Biochemist: The target is a virulence protein from Prevotellaceae, and the sequence shown may be just one of its domains.
Target sequence: MPQQPSFNEKGEKTMKRNIITFEPPVLYIPQGEIWMTLAEIAELFNTTATHIRHTIRAIYRSDVLLPCHTTQFVVLENGNYDDVYNLDLLLALAYRIDSSVARQLRKKVAGSLCRKPETSIIFCLDTACVN
Starting binder, a minibinder of 94 residues: SGIKEEIFEKAREEGFSEEEIEAGFDKMVKIRAESKTLAEALDRALEVLKKEKLSPRIRKALAFIAKEFAERFSENLTDEELEKYLAELEEYIQ

In silico complex, binder last:
Amino acid sequence: MPQQPSFNEKGEKTMKRNIITFEPPVLYIPQGEIWMTLAEIAELFNTTATHIRHTIRAIYRSDVLLPCHTTQFVVLENGNYDDVYNLDLLLALAYRIDSSVARQLRKKVAGSLCRKPETSIIFCLDTACVN
Amino acid sequence: SGIKEEIFEKAREEGFSEEEIEAGFDKMVKIRAESKTLAEALDRALEVLKKEKLSPRIRKALAFIAKEFAERFSENLTDEELEKYLAELEEYIQ
Repeated sequence: MPQQPSFNEKGEKTMKRNIITFEPPVLYIPQGEIWMTLAEIAELFNTTATHIRHTIRAIYRSDVLLPCHTTQFVVLENGNYDDVYNLDLLLALAYRIDSSVARQLRKKVAGSLCRKPETSIIFCLDTACVN
Repeated sequence: SGIKEEIFEKAREEGFSEEEIEAGFDKMVKIRAESKTLAEALDRALEVLKKEKLSPRIRKALAFIAKEFAERFSENLTDEELEKYLAELEEYIQ
């Protein structure tokens, strides 16, 4: 279910967004659309912004994900401008980064994907029983 | 501090006035917001630099700010695109 974007008085796109946080030993994955800045991602994975930027570029170079589907330019709640990256990109990062948080995120996603849906969606999933 | 504040600080160091920086920044943000990708936004910024009637100082400010966008969000560009955009934008900053 897509959320309708909001616009401020200047006509700039704004949005309420969720971020994944790690407060050891707990990884908090909120419900709703997850969109995180590069700085927030670097903090989450306990690594540098440069490392995250390099890895994002590698992901886009591989054509597995496209910027137009995984990145937005927004006005953040604090009024700053930035690019934000969605959960698809975060998961791709988690498979390329060697950190304890990345491993935890991979395990949580894998666990969620192993549960079978009990609805009519099963009839549409065949070999693609993932979201 | 945010990316806006960082870009403004760099632009002040380059000798742009606050009015020039605000005009260039607002234009670049609008272009970026209307574009699906950074590359599309940079293409549009270059068209604006080539074809719109802007004061010389605002033209330089827009080019400087577009260059800052290319560098700061370079993960959204190929190496070839980044090199191309930096070179083309630098010609307007000189």
The structures here are modelled, and the verdicts on binding come from scoring those models, not from measurements. The first mutation is E75V, in helix 4 of the binder. Glu75 lies against Arg53, Ile56 and Arg57 of the target, with a salt bridge to Arg53, a hydrogen bond to Tyr85 and an unfavorable like charge near Asp83. I was wondering whether you might tell me if E75V makes this a weaker binder of the target.

Structural biologist: Yes, a weaker binder, by prediction, so the starting design remains the incumbent. The model gives no reliable placement for Val75, so its contacts can't be read. Valine is uncharged and much shorter than glutamate, and probably can't replace what Glu75 does across that surface.

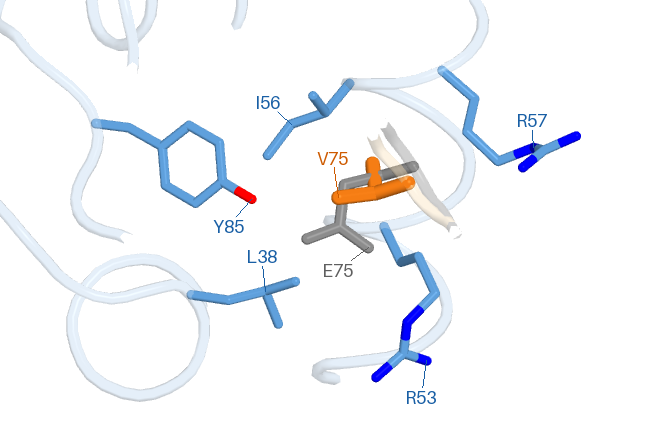
Close-up of E75V, with the old side chain in gray, the new one in orange and target residues Leu38, Arg53, Ile56, Arg57 and Tyr85 in blue. These views use one predicted model apiece and draw its polar contacts as dashes; the description keeps to bonds found in a majority of the models.

Biochemist: Next is I3Y, in helix 1. In the incumbent, the binder's Ile3 rests against the target's Asp82. How would you describe the impact of I3Y on binding?

Structural biologist: Negative, most likely, and the starting design stays in place. The interface around Tyr3 isn't predicted with confidence, so the contacts don't explain the loss. Tyrosine is bulkier than isoleucine and carries a polar hydroxyl, and one or both may suit this spot poorly.

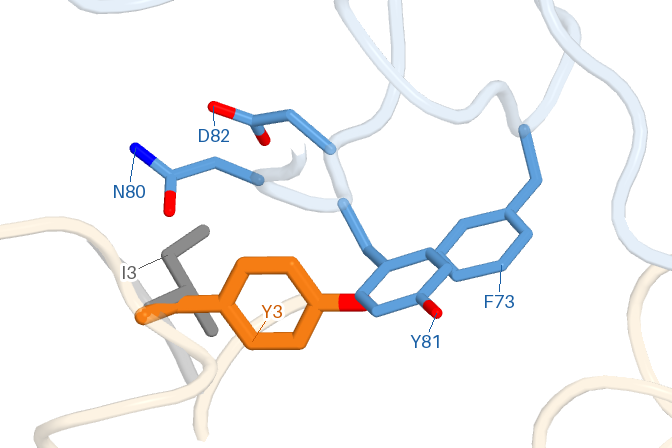
Close-up of I3Y, with target residues Phe73, Asn80, Tyr81 and Asp82.

Biochemist: Back to position 75, still glutamate in the incumbent, with its salt bridge to the target's Arg53, its hydrogen bond to Tyr85 and its like charge near Asp83. This time the mutation is E75M. Is it likely to be harmful to binding?

Structural biologist: No, likely beneficial, and E75M is carried forward. Met75 still covers Arg53, Ile56 and Arg57 of the target, though the salt bridge and hydrogen bond are gone. Elsewhere in the model, the binder's Ile3 now reaches Tyr81 and its Asp26 forms a salt bridge with Lys10, while Lys4 lets go of Tyr81. A plausible reason is that methionine is long enough to keep the packing while removing the negative charge near Asp83.

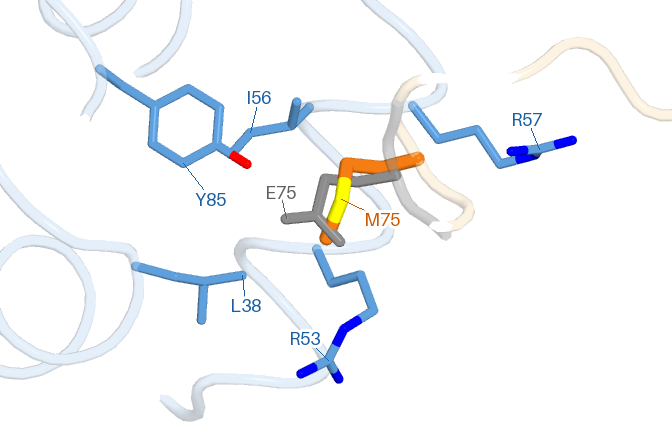
Close-up of E75M, with target residues Leu38, Arg53, Ile56, Arg57 and Tyr85.

Biochemist: That new salt bridge is the subject of the next design. D26K, in helix 2, replaces the aspartate that now pairs with the target's Lys10. Does it make the incumbent a weaker binder?

Structural biologist: Yes, a much weaker binder, according to the prediction, so Asp26 stays. No dependable pose emerges for Lys26. The likely reason is charge: a lysine here would put positive next to positive, where there had been an attraction.

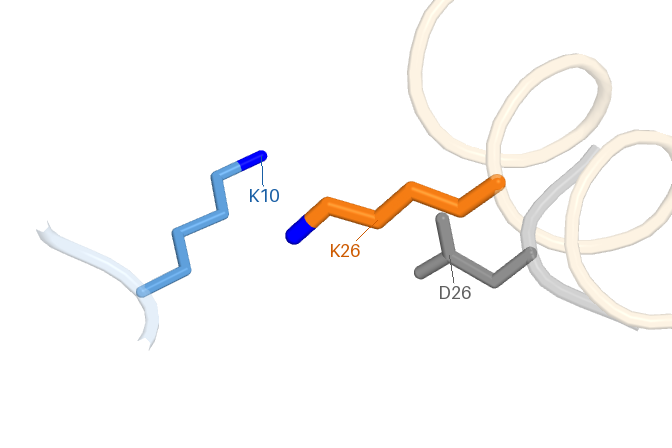
Close-up of D26K, with target residue Lys10.

Biochemist: L77F comes next, in a loop just after helix 4. Leu77 makes only slight contact with the target's Arg57. How would you describe the impact of this mutation on binding?

Structural biologist: Strongly negative, most likely, and the incumbent is unchanged. The model is unsure where Phe77 goes, and so slight an original contact can't account for so large a drop. Perhaps the bulkier aromatic ring disturbs its surroundings, but that is a guess.

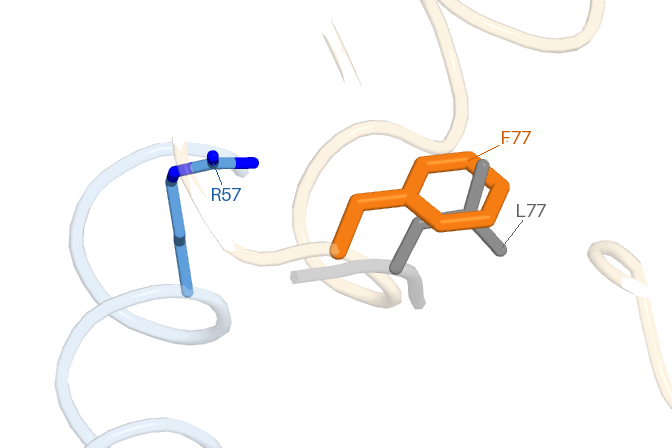
Close-up of L77F, with target residue Arg57.

Biochemist: Position 75 again, now methionine, which packs against Arg53, Ile56 and Arg57 of the target. The mutation is M75W. Is that likely to be harmful to binding?

Structural biologist: Yes, likely very harmful, so Met75 is kept. Trp75 has no trustworthy pose. Taken with the earlier designs, size looks important here: valine may be too short and tryptophan too large and rigid, while the slim, flexible methionine fits.

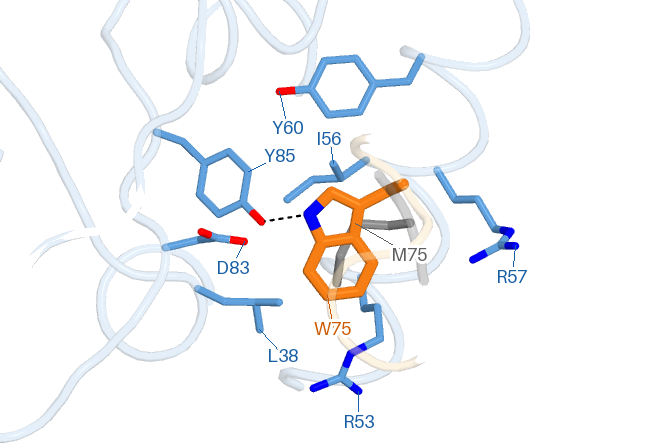
Close-up of M75W, with target residues Leu38, Arg53, Ile56, Arg57, Tyr60, Asp83 and Tyr85.

Biochemist: One residue earlier in helix 4 is Ser74, whose backbone hydrogen-bonds to the target's Arg57. I was wondering whether S74E makes this binder a weaker one.

Structural biologist: Not weaker; stronger, in fact, by prediction. S74E joins E75M in the incumbent. Glu74 forms a salt bridge with Arg57, in place of the backbone hydrogen bond. A negative side chain facing a positively charged arginine is a natural match, and probably the source of the gain.

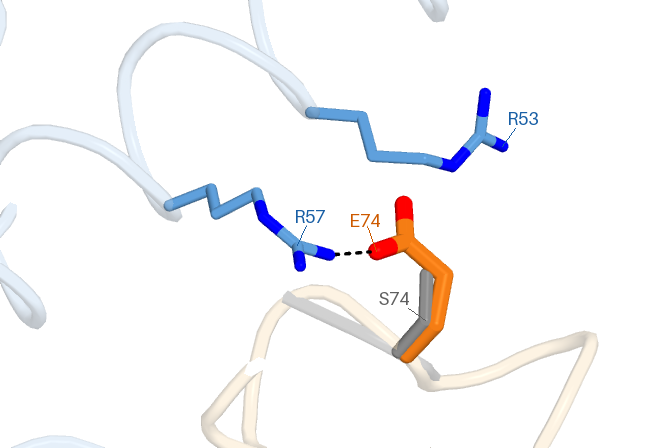
Close-up of S74E, with target residues Arg53 and Arg57.

Biochemist: Still in helix 4, Asn76 hydrogen-bonds to the target's Asp83. How would you describe the impact of N76L on binding?

Structural biologist: Negative, most likely, and Asn76 stays. Leu76 turns up against the target's Tyr60 instead, and the binder's Lys36 loses its contact with Cys68. Leucine can't hydrogen-bond through its side chain, so the new greasy contact probably doesn't repay what Asp83 loses.

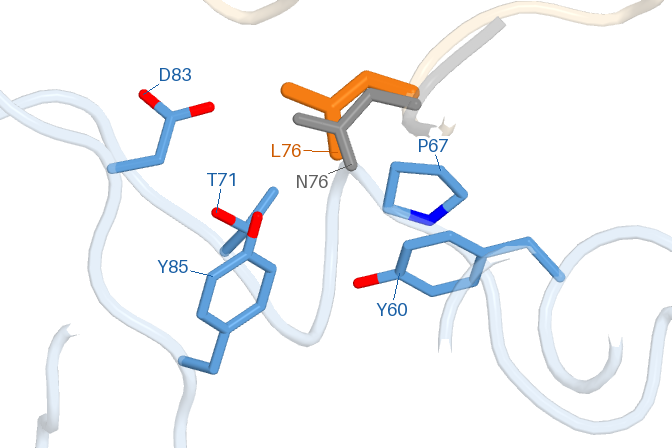
Close-up of N76L, with target residues Tyr60, Pro67, Thr71, Asp83 and Tyr85.

Biochemist: Now helix 2, where Arg32 lies against the target's Phe73 and forms a salt bridge with Asp83. The mutation is R32A. Is it likely to be harmful to binding?

Structural biologist: Yes, likely very harmful, so Arg32 stays. The predicted interface is no longer confident with Ala32. Alanine has neither the charge to pair with Asp83 nor the length to cover Phe73, and this design can't say which matters more.

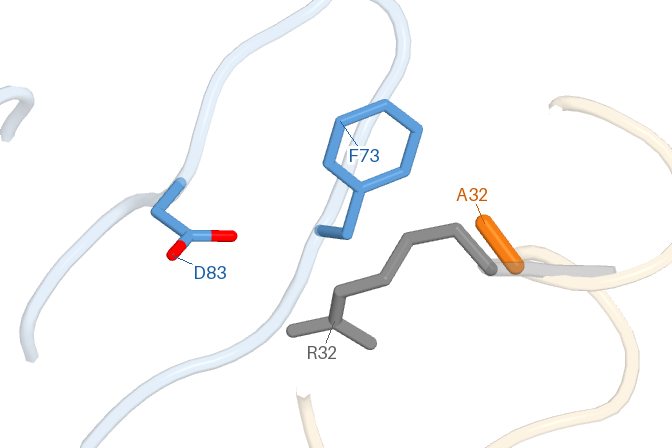
Close-up of R32A, the variant laid onto the earlier design's pose, with target residues Phe73 and Asp83.

Biochemist: Let's return to Glu74, which the incumbent uses for its salt bridge with the target's Arg57. Does E74N make it a weaker binder?

Structural biologist: Yes, a much weaker binder, as modelled, and Glu74 is retained. The pose of Asn74 can't be trusted. Asparagine is polar but neutral and shorter than glutamate, so it can't form that salt bridge, which fits the idea that negative charge is useful here.

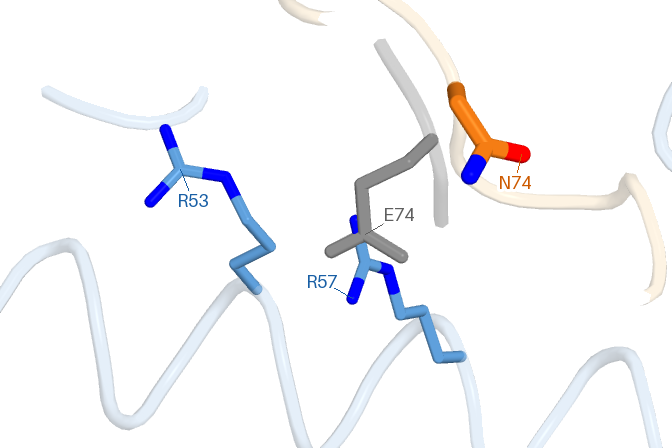
Close-up of E74N, with target residues Arg53 and Arg57.

Biochemist: Arg32 once more, with its contact to the target's Phe73 and its salt bridge to Asp83. R32K keeps the positive charge. How would you describe its impact on binding?

Structural biologist: Strongly negative, most likely, and the incumbent holds. Lys32 is not placed with confidence. Positive charge alone therefore seems insufficient; arginine's larger, flat charged group may be better at serving Phe73 and Asp83 together.

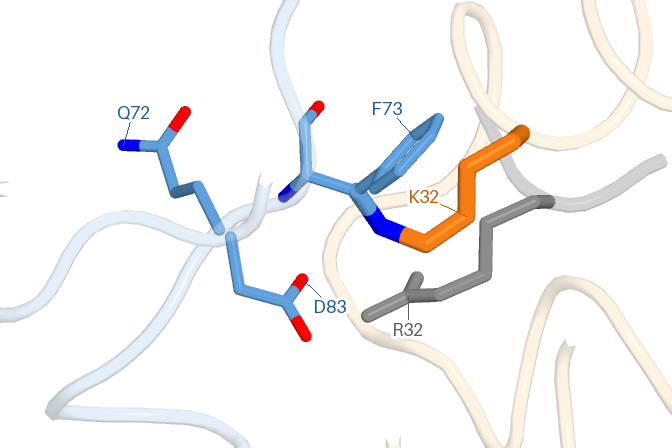
Close-up of R32K, with target residues Gln72, Phe73 and Asp83.

Biochemist: And R32M, which keeps a long side chain but gives up the charge that pairs with the target's Asp83? Arg32 also covers Phe73, so is this mutation likely to be harmful to binding?

Structural biologist: Yes, likely very harmful, and Arg32 remains. The model doesn't settle on a pose for Met32. Methionine could in principle lie against Phe73, but it can't pair with Asp83, so length without charge also appears inadequate.

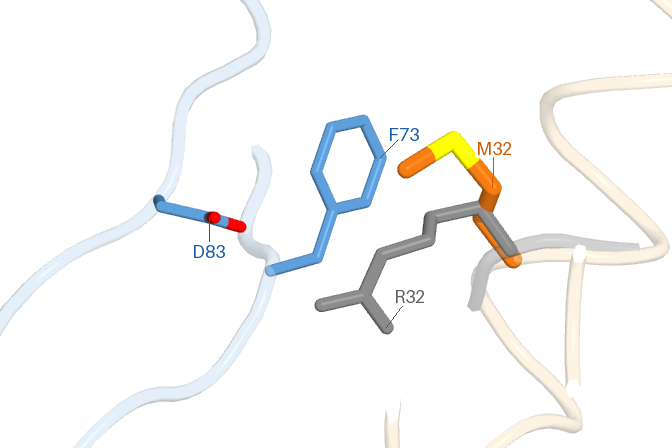
Close-up of R32M, the variant laid onto the earlier design's pose, with target residues Phe73 and Asp83.

Biochemist: The neighboring residue, Ala33, has only a marginal contact with the target's Phe73. Does A33M make the incumbent a weaker binder?

Structural biologist: Not weaker; much stronger, in fact, by prediction. A33M is carried forward alongside E75M and S74E. Met33 now packs properly against Phe73. The likely reason is simple: a larger nonpolar side chain covers more of that aromatic ring than alanine's single methyl can.

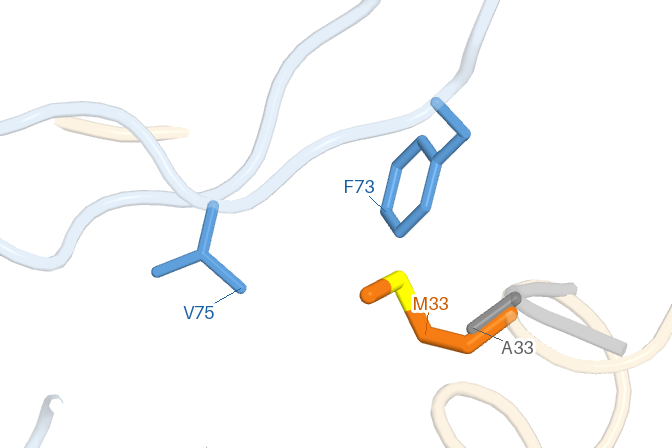
Close-up of A33M, with target residues Phe73 and Val75.

Biochemist: With Met33 in place, R32M can be asked about afresh. Arg32 still touches the target's Phe73 and still pairs with Asp83. How would you describe the mutation's impact on binding now?

Structural biologist: Strongly negative, most likely, as before, so Arg32 stays. Again there is no reliable pose for Met32. The added packing from Met33 doesn't appear to make up for losing the charge that faces Asp83.

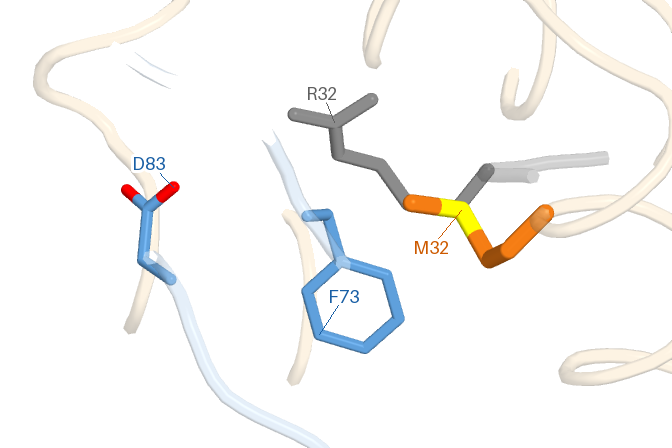
Close-up of R32M in the design that carries Met33, with target residues Phe73 and Asp83.

Biochemist: E88L is in helix 5, where Glu88 has no lasting contact with the target. Is it likely to be harmful to binding?

Structural biologist: No, likely neutral, and the incumbent keeps Glu88. Leu88 doesn't settle against the target either, so there is little reason to expect a change at the interface.

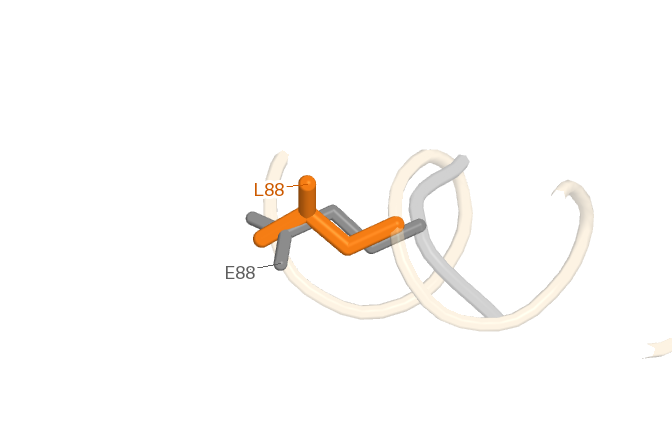
Close-up of E88L, where no target residue is close enough to be drawn.

Biochemist: Then T37S, in a loop of the binder. Thr37 sits against the target's Cys68. Does the mutation make this a weaker binder?

Structural biologist: Not weaker, just equivalent, by prediction, so Thr37 is left as it is. Ser37 keeps the contact with Cys68. The two side chains differ by one methyl group, which seems to count for little here.

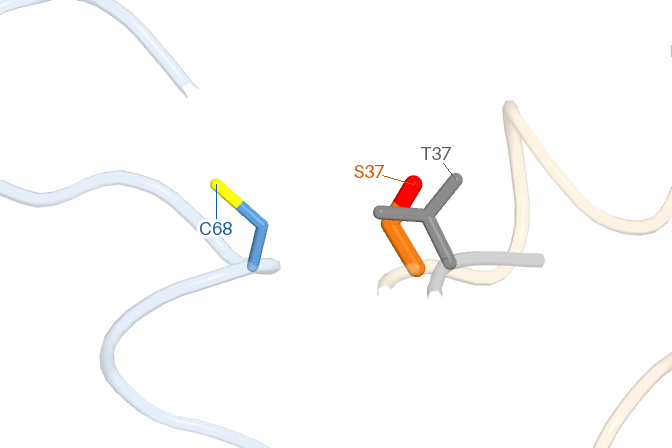
Close-up of T37S, with target residue Cys68.

Biochemist: Which design is the best overall, then?

Structural biologist: The one carrying E75M, S74E and A33M. It is predicted to bind far better than the starting design, and its modelled interface is confident.
Final design: SGIKEEIFEKAREEGFSEEEIEAGFDKMVKIRMESKTLAEALDRALEVLKKEKLSPRIRKALAFIAKEFAERFEMNLTDEELEKYLAELEEYIQ

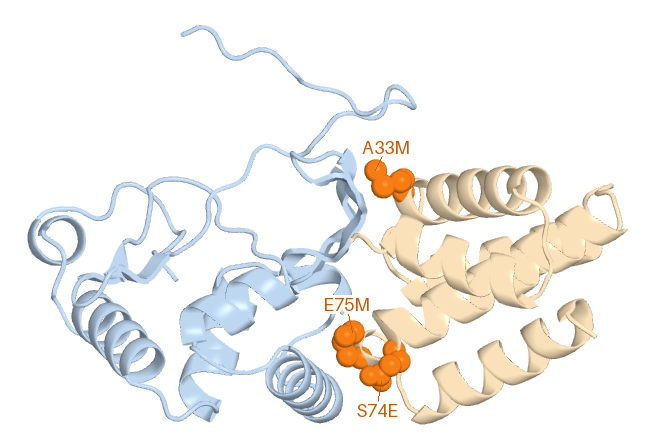
The whole final complex, with the target in pale blue, the binder in pale orange and the side chains that differ from the start as orange spheres.

Biochemist: What does this target want from a binder?

Structural biologist: The predictions favor matching its charges and covering its aromatic residues. In helix 2, keep arginine at position 32, facing Phe73 and Asp83 of the target; alanine, lysine and methionine are all predicted to be far worse. Beside it, a sizeable nonpolar residue such as Met33 is favored against Phe73. Position 26 should be negative, to pair with Lys10, and a lysine there is best avoided. Glu22 pairs with Lys10 too in the final model, though it was never varied.

Biochemist: And helix 4?

Structural biologist: Position 74 favors glutamate, opposite Arg57; serine and asparagine both rank lower. Position 75 favors a long, flexible, nonpolar side chain over Arg53, Ile56 and Arg57, with methionine ahead of glutamate, and valine and tryptophan both losing ground. Asn76 is worth keeping for its hydrogen bond to Asp83, at least over leucine.

Biochemist: What about the remaining positions?

Structural biologist: Isoleucine is preferred to tyrosine at position 3, and leucine to phenylalanine at position 77, though the contacts don't tell us why. Position 37 accepts threonine or serine, and position 88 seems free to vary. Phe25 and Val29 pack on Tyr81, and the binder's Phe69 on the target's Phe73, so they look worth preserving, but no mutation tested them.